Engineer: The target is a DUF4912 domain-containing protein from Paenibacillus, possibly just one domain of it.

Target sequence: MRSIPTSGFELPDRYEKDLLHLMVRDAHTLFVYWEVGNRKRWLCSQHFECDWGVLPKVLRVYDVTGVYFNGNNAHRHFDIETTPEADRWYIHGVSADTVWTVDFGVYTIRRQFVPLLRSGAVHTPRDSAAPWGAPLQPTVPEAQEPGKTPARIRPYDFENFSAYHSWMK

Starting minibinder: SSSFDEEQVKILVFFFRLWLEEGEISPEELRKFKKMLKMFKARSKDPEIREDIQEAIDEIDEALAQ

Structure prediction before any mutation:
Amino acid sequence: MRSIPTSGFELPDRYEKDLLHLMVRDAHTLFVYWEVGNRKRWLCSQHFECDWGVLPKVLRVYDVTGVYFNGNNAHRHFDIETTPEADRWYIHGVSADTVWTVDFGVYTIRRQFVPLLRSGAVHTPRDSAAPWGAPLQPTVPEAQEPGKTPARIRPYDFENFSAYHSWMK
Amino acid sequence: SSSFDEEQVKILVFFFRLWLEEGEISPEELRKFKKMLKMFKARSKDPEIREDIQEAIDEIDEALAQ
């Protein structure tokens, strides 16, 4: 079975919403679906002086096991560059029994990742039956609920913001 | 790299404008960011970045007027 990205979305929803929905398919596979609103697309094109369709689209997949994710405190991450028109993706090769969250974003011309959407967290199951009493899901409440209001990306959450923190005082 | 970098400021202004559109930000936080944006504008020499900063400041003023 091939898990090549499909364009099988049912309906573009006028591009008026922003969402990134992350789901577990099995212990080593995630599925993600996203929509980027027209305003966010426009702002992105204006700020980076590049048409939205040309900007490289990227999924950044974070291991956030045992932490409340803030944008730069994941244990590790890897990037998947998608096709420009994709709105869903199967993420293969993830670790079992691990808590994952995903950002969708773009690379700038200088290859800097710019996150635009953030999912809730999901927990991949173990490959084997869990011992009774072992946690099956993480205890990080806000990172666990993908059906809630999507996590917001804030200026405070970016690595470079700390250099400017004192300028707010 | 240095603490002031016009390219990083451009990215930060972009993220702030996205954040402003997506959420309810307290007036206190809006005023703090407005102060930071004014300091960015004072140091920025790139006309496009200066315009982006001013647009963000105007959006804060609109939000504070509500």

Analyst: All the structures and binding outcomes here come from computation, and none has been measured.

Engineer: What happens with F to H at position 4 and R to H at position 17, both in the binder's first helix?

Analyst: They bring a large predicted gain, and this candidate becomes the template. R17 sat near the target's R39, like charge against like. H17 keeps the hydrogen bond to the target's H47 and packs against it, probably with less repulsion. H4 gives up the phenylalanine's packing on target W167 and only grazes the surface. The pose also shifts, so neither substitution can take the credit alone.

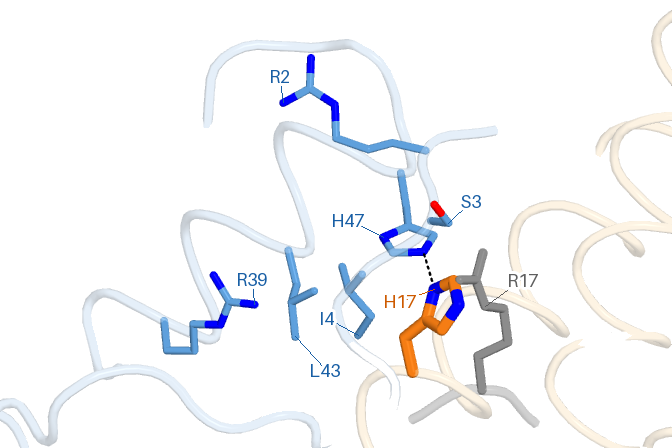
R to H at position 17 near target R39, L43 and H47, with the old side chain gray, the new one orange and target residues blue. The close-ups each come from a single predicted structure, whose polar contacts are dashed; the text counts only contacts that most of the models share.

Engineer: And E to M at position 21, further along that helix?

Analyst: Another large predicted gain, so M21 joins the template. The glutamate formed a salt bridge with target R39 and touched L43. Methionine packs on R39, while the binder's H17 picks up L43. Nonpolar packing may suit this spot better than an exposed ion pair, though the contacts hardly explain so big a change.

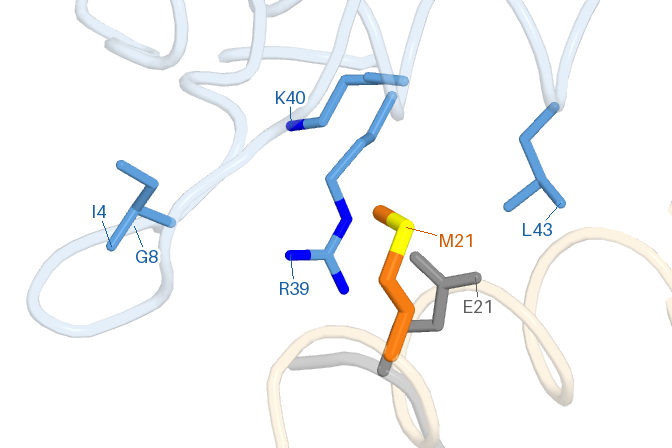
E to M at position 21, with target R39, K40 and L43.

Engineer: What about E to N at position 7 with M to H at position 36?

Analyst: The pair gives a large predicted loss and is dropped. N7 trades the glutamate's hydrogen bond to target T108 for one to Q112. In the second helix, M36 lay against target F158 and F161, whereas H36 leaves F161 and hydrogen-bonds to E159 and Y164. The binder shifts, and its I11 and F15 lose some packing. The new polar bonds may not repay that, but either substitution could be responsible.

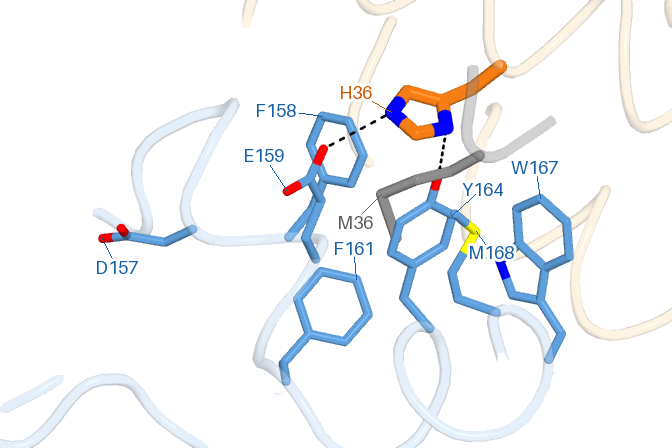
M to H at position 36, with target F158, E159, F161 and Y164.

Engineer: Suppose we take G to E at position 23 and D to N at position 52.

Analyst: The predicted loss is large, and the template stands. Position 52, in the third helix, has no steady target contact either way. In the loop, E23 forms salt bridges with target R152 and R154 where glycine made no lasting contact, but the pose moves and the binder's W19, E24 and E29 all lose R152. Perhaps the new charge displaces existing partners, or the loop needs glycine's flexibility.

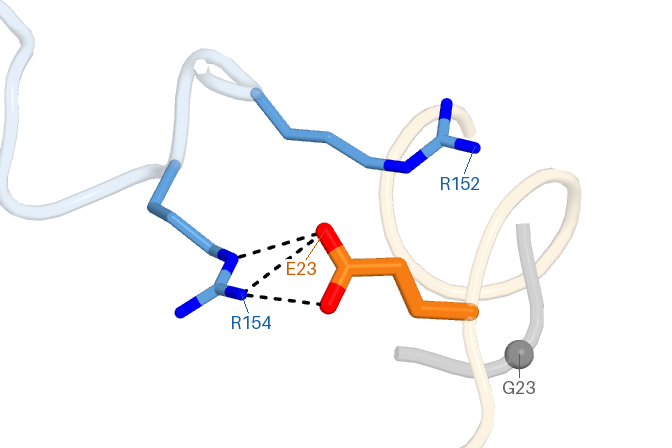
G to E at position 23, with target R152 and R154.

Engineer: How do K to R at position 10 and F to K at position 33 fare?

Analyst: They produce a large predicted loss. K10's salt bridge with target E49 gives way to a backbone hydrogen bond with H47. In the second helix, K33 still touches target F158, but without an aromatic ring. As the pose shifts, the binder's H17 loses H47 and its I11 loses F48. The two effects can't be separated.

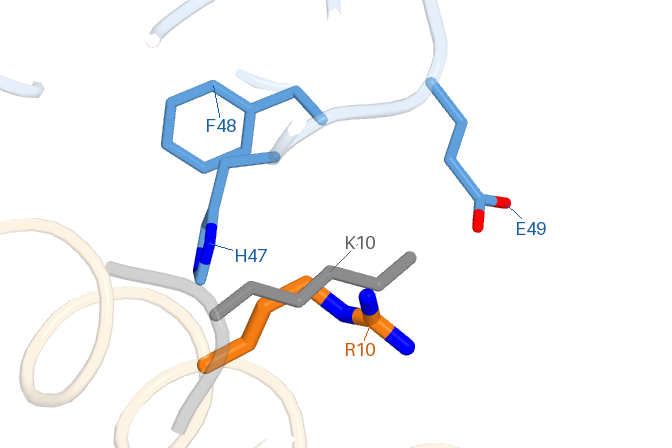
K to R at position 10, with target H47, F48 and E49.

Engineer: What does L to Q at position 12 do by itself?

Analyst: It causes a large predicted loss. Leucine, on the first helix, rests against the target's P155, while glutamine merely brushes Y156. A proline ring offers a nonpolar surface, which an amide probably covers poorly.

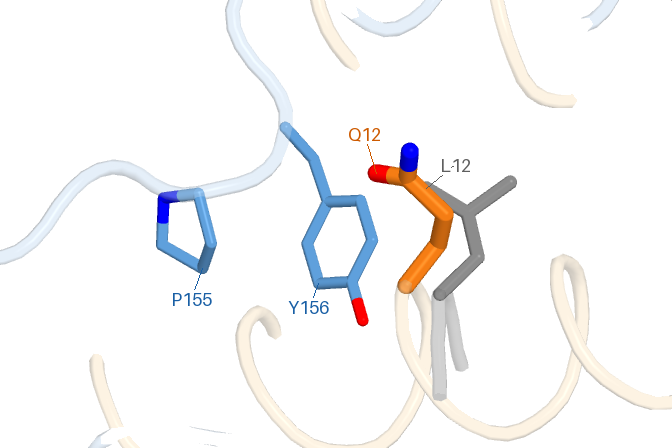
L to Q at position 12, with target P155 and Y156.

Engineer: And reversing a charge, with E to K at position 55?

Analyst: Predicted binding is essentially unchanged, and the template keeps E55. Neither side chain holds a target contact from this third-helix position, which may explain the tolerance. The binder's M39 loses target F161 at no evident cost.

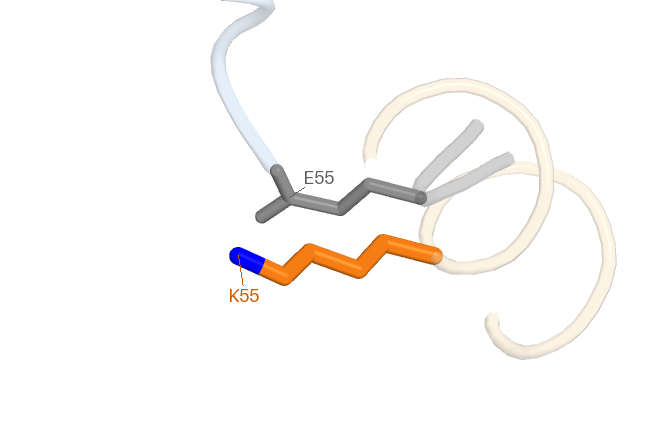
E to K at position 55, with no target residue near enough to draw.

Engineer: What comes of F to V at position 14?

Analyst: A large predicted loss, with no reliable placement of the binder. F14 reaches from the first helix into a mostly hydrophobic pocket made of target L43, C44, H47, F48, V114 and L116. Valine is presumably too short to fill it, and its branched shape is less favorable in a helix.

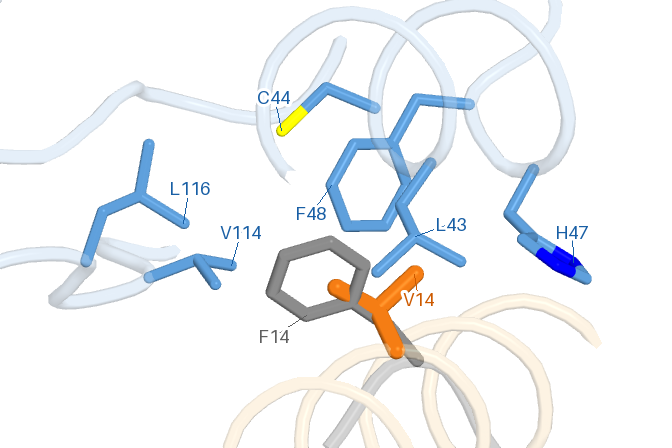
F to V at position 14, with target L43, C44, H47, F48, V114 and L116.

Engineer: What if H to F at position 4 is paired with F to K at position 33?

Analyst: That comes out as a large predicted loss. F4 regains target W167 and K33 stays on F158, but the pose shifts. The binder's F15 loses P155, H17 loses its hydrogen bond to H47, and W19 loses R152. Both candidates with K33 fare poorly, which casts suspicion on the lysine without isolating it.

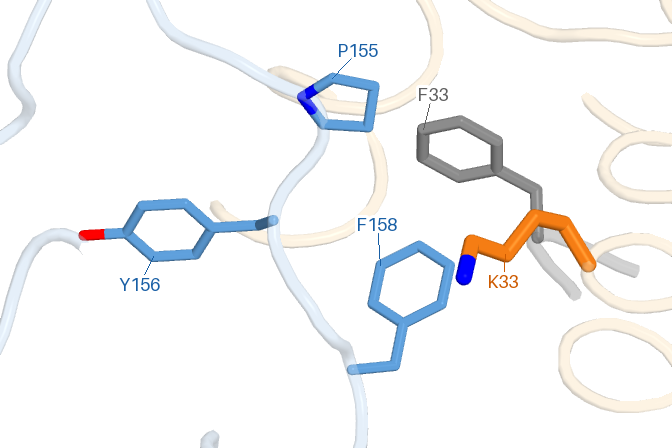
F to K at position 33, with target P155, Y156 and F158.

Engineer: How about E to D at position 7?

Analyst: The prediction stays about level, so E7 remains. Aspartate keeps the hydrogen bond to target T108 and adds packing on Q112 and a salt bridge with R110, which the binder's E6 now pairs with too. Either acid seems to suit this site, and the extra contacts bring no clear benefit.

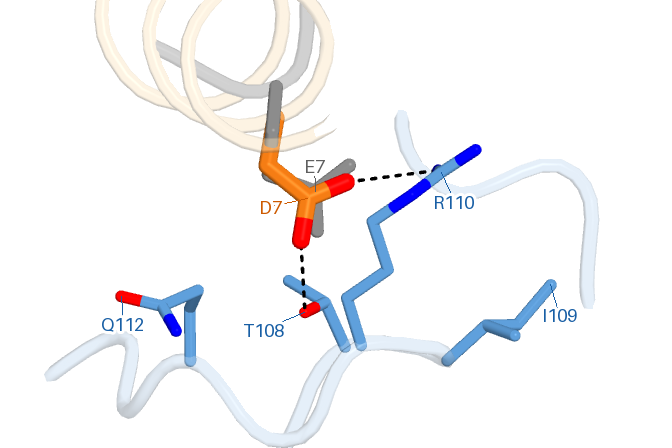
E to D at position 7, with target T108, R110 and Q112.

Engineer: Take I to L at position 11 together with L to R at position 18.

Analyst: The result is a large predicted loss, and the binder's position becomes uncertain. Both sit on the first helix, where I11 fits against target F48, T108, Q112 and V114, and L18 against K40 and L43. Leucine changes the shape at 11, while arginine would put a positive charge beside K40. Either could be disruptive.

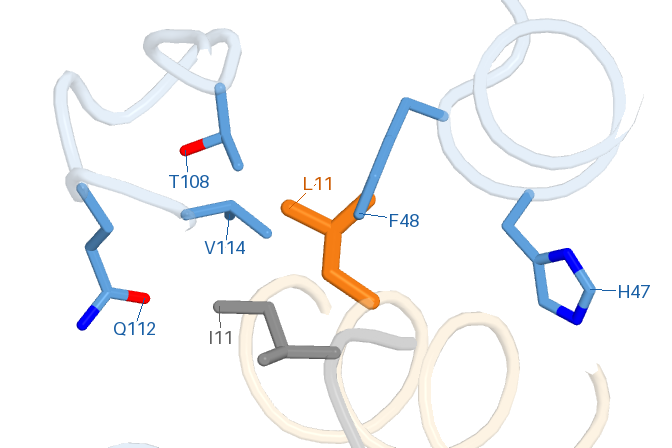
I to L at position 11, laid onto the template's pose, with target F48, T108, Q112 and V114.

Engineer: And L to Q at position 18 with E to S at position 48?

Analyst: This too is a large predicted loss, without a trustworthy pose. The binder's E48, in the third helix, has no steady target contact, so L18 is the likelier cause. Both polar replacements would weaken its nonpolar packing on target K40 and L43, though neither appears alone.

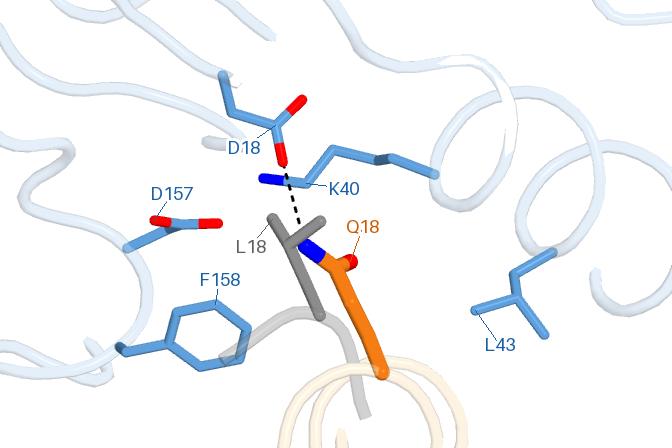
L to Q at position 18, with target D18, K40 and L43.

Engineer: Where does F to L at position 15 leave the design?

Analyst: With a large predicted loss. From the first helix, F15 spans target V114, P115, I153, R154 and P155. Leucine keeps the prolines and touches F158, but lets go of the rest, and the binder's K32 and F33 lose F158. Being hydrophobic is apparently not enough here without the ring's breadth.

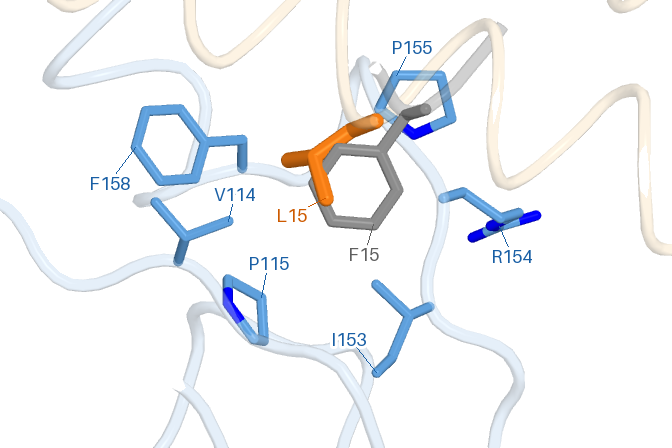
F to L at position 15, with target V114, P115, I153, R154, P155 and F158.

Engineer: What about E to Q at position 7 plus F to Y at position 33?

Analyst: Together they give a large predicted loss. Q7 stays against target R110 but loses T108, Y33 no longer holds F158, and the pose shifts. Both acids at 7 keep the T108 hydrogen bond and both amides lose it, hinting that charge matters, although each amide comes with a second substitution.

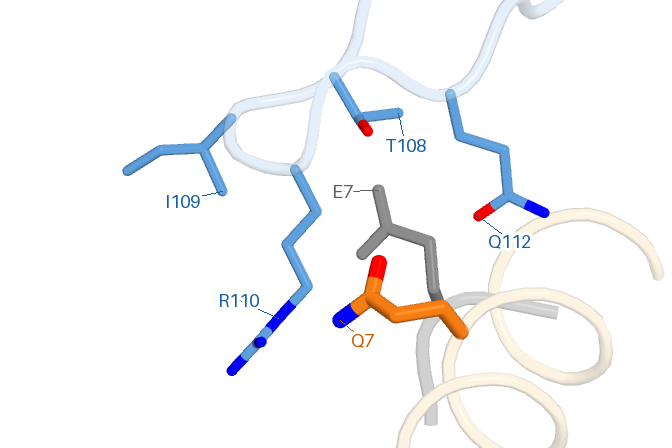
E to Q at position 7, with target T108, R110 and Q112.

Engineer: And F to A at position 14?

Analyst: A large loss is predicted, and no dependable pose emerges. A methyl group would leave the target's pocket between L43, F48 and V114 largely empty, consistent with the valine result.

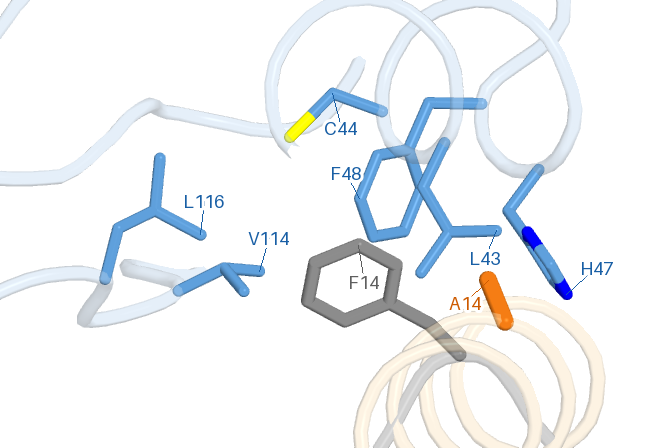
F to A at position 14, laid onto the template's pose, with target L43, C44, H47, F48, V114 and L116.

Engineer: How does F to Q at position 15 do alongside M to I at position 36?

Analyst: The candidate shows a large predicted loss. Of the phenylalanine's target partners, Q15 retains only P155. I36 keeps F161 but swaps F158 for Y156, and the binder's W19 and E29 lose R152. Thinner packing at 15 is a plausible cause, though I36 may contribute.

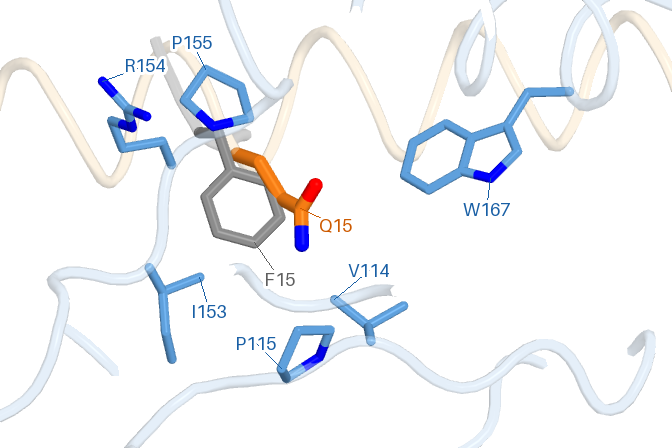
F to Q at position 15, with target V114, P115, I153 and P155.

Engineer: Then F to H at position 15 with E to D at position 24?

Analyst: Again the predicted loss is large. H15 hydrogen-bonds to the backbone of target P115 and touches F158, yet loses V114, I153 and R154 as the pose shifts. In the loop, D24 lacks the backbone hydrogen bond E24 made with R152. A smaller, polar ring may be a poor stand-in for phenylalanine, but the pairing leaves that open.

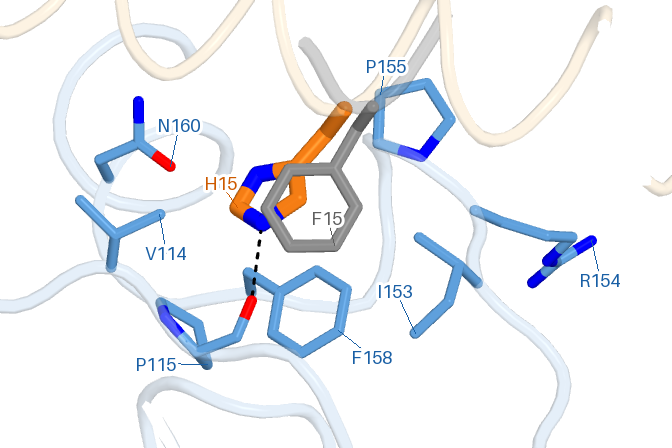
F to H at position 15, with target V114, P115, I153, P155 and F158.

Engineer: What does F to S at position 15 do alone?

Analyst: It leads to a large predicted loss. Serine touches only target P155 and F158, and the binder shifts. Every replacement at 15 gives up V114, I153 and R154, which suggests that phenylalanine's value lies in bridging these separate stretches of the target.

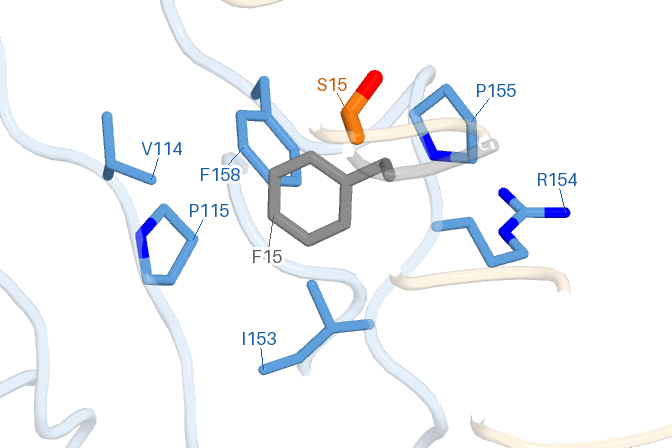
F to S at position 15, with target V114, P115, I153, R154, P155 and F158.

Engineer: And F to L at position 14?

Analyst: That is a clear predicted loss, though milder than with valine or alanine. Leucine still packs on target L43, C44, H47 and F48 but misses V114 and L116. The pocket seems to reward a side chain long enough to reach both its helix and strand sides.

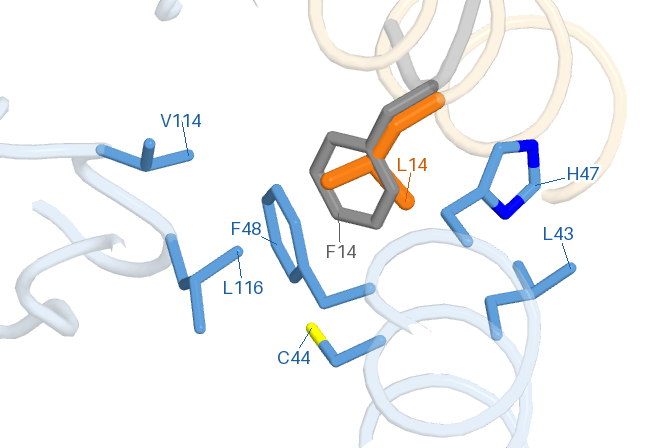
F to L at position 14, with target L43, C44, H47, F48, V114 and L116.

Engineer: Which design comes out best overall?

Analyst: The template carrying F to H at position 4, R to H at position 17 and E to M at position 21. It has a confidently modelled interface and a large predicted gain over the start.

Its sequence is: SSSHDEEQVKILVFFFHLWLMEGEISPEELRKFKKMLKMFKARSKDPEIREDIQEAIDEIDEALAQ

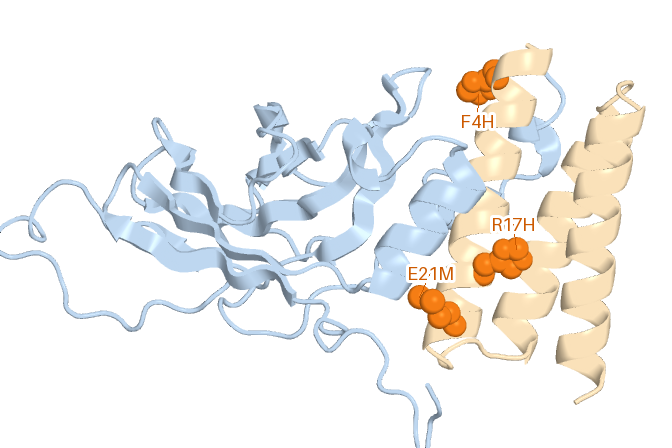
The whole final complex, with the target pale blue, the binder pale orange and the side chains that differ from the start as orange spheres.

Engineer: So what does this target want from a binder?

Analyst: The predictions favor a first helix with a broad hydrophobic face. The firmest evidence is for binder F14 in the pocket around target F48, F15 bridging V114 and the I153 to P155 stretch, and L12 on P155. Near target R39 they favor methionine over glutamate at 21 and, less certainly, histidine at 17, alongside histidine at 4. Either acid serves at 7, beside target T108 and R110.

Paired substitutions give weaker support for keeping binder I11 and L18, and F33 and M36 against target F158 and F161. The main things to avoid are smaller or more polar side chains at the hydrophobic positions, and new salt bridges or hydrogen bonds that come at the expense of existing packing.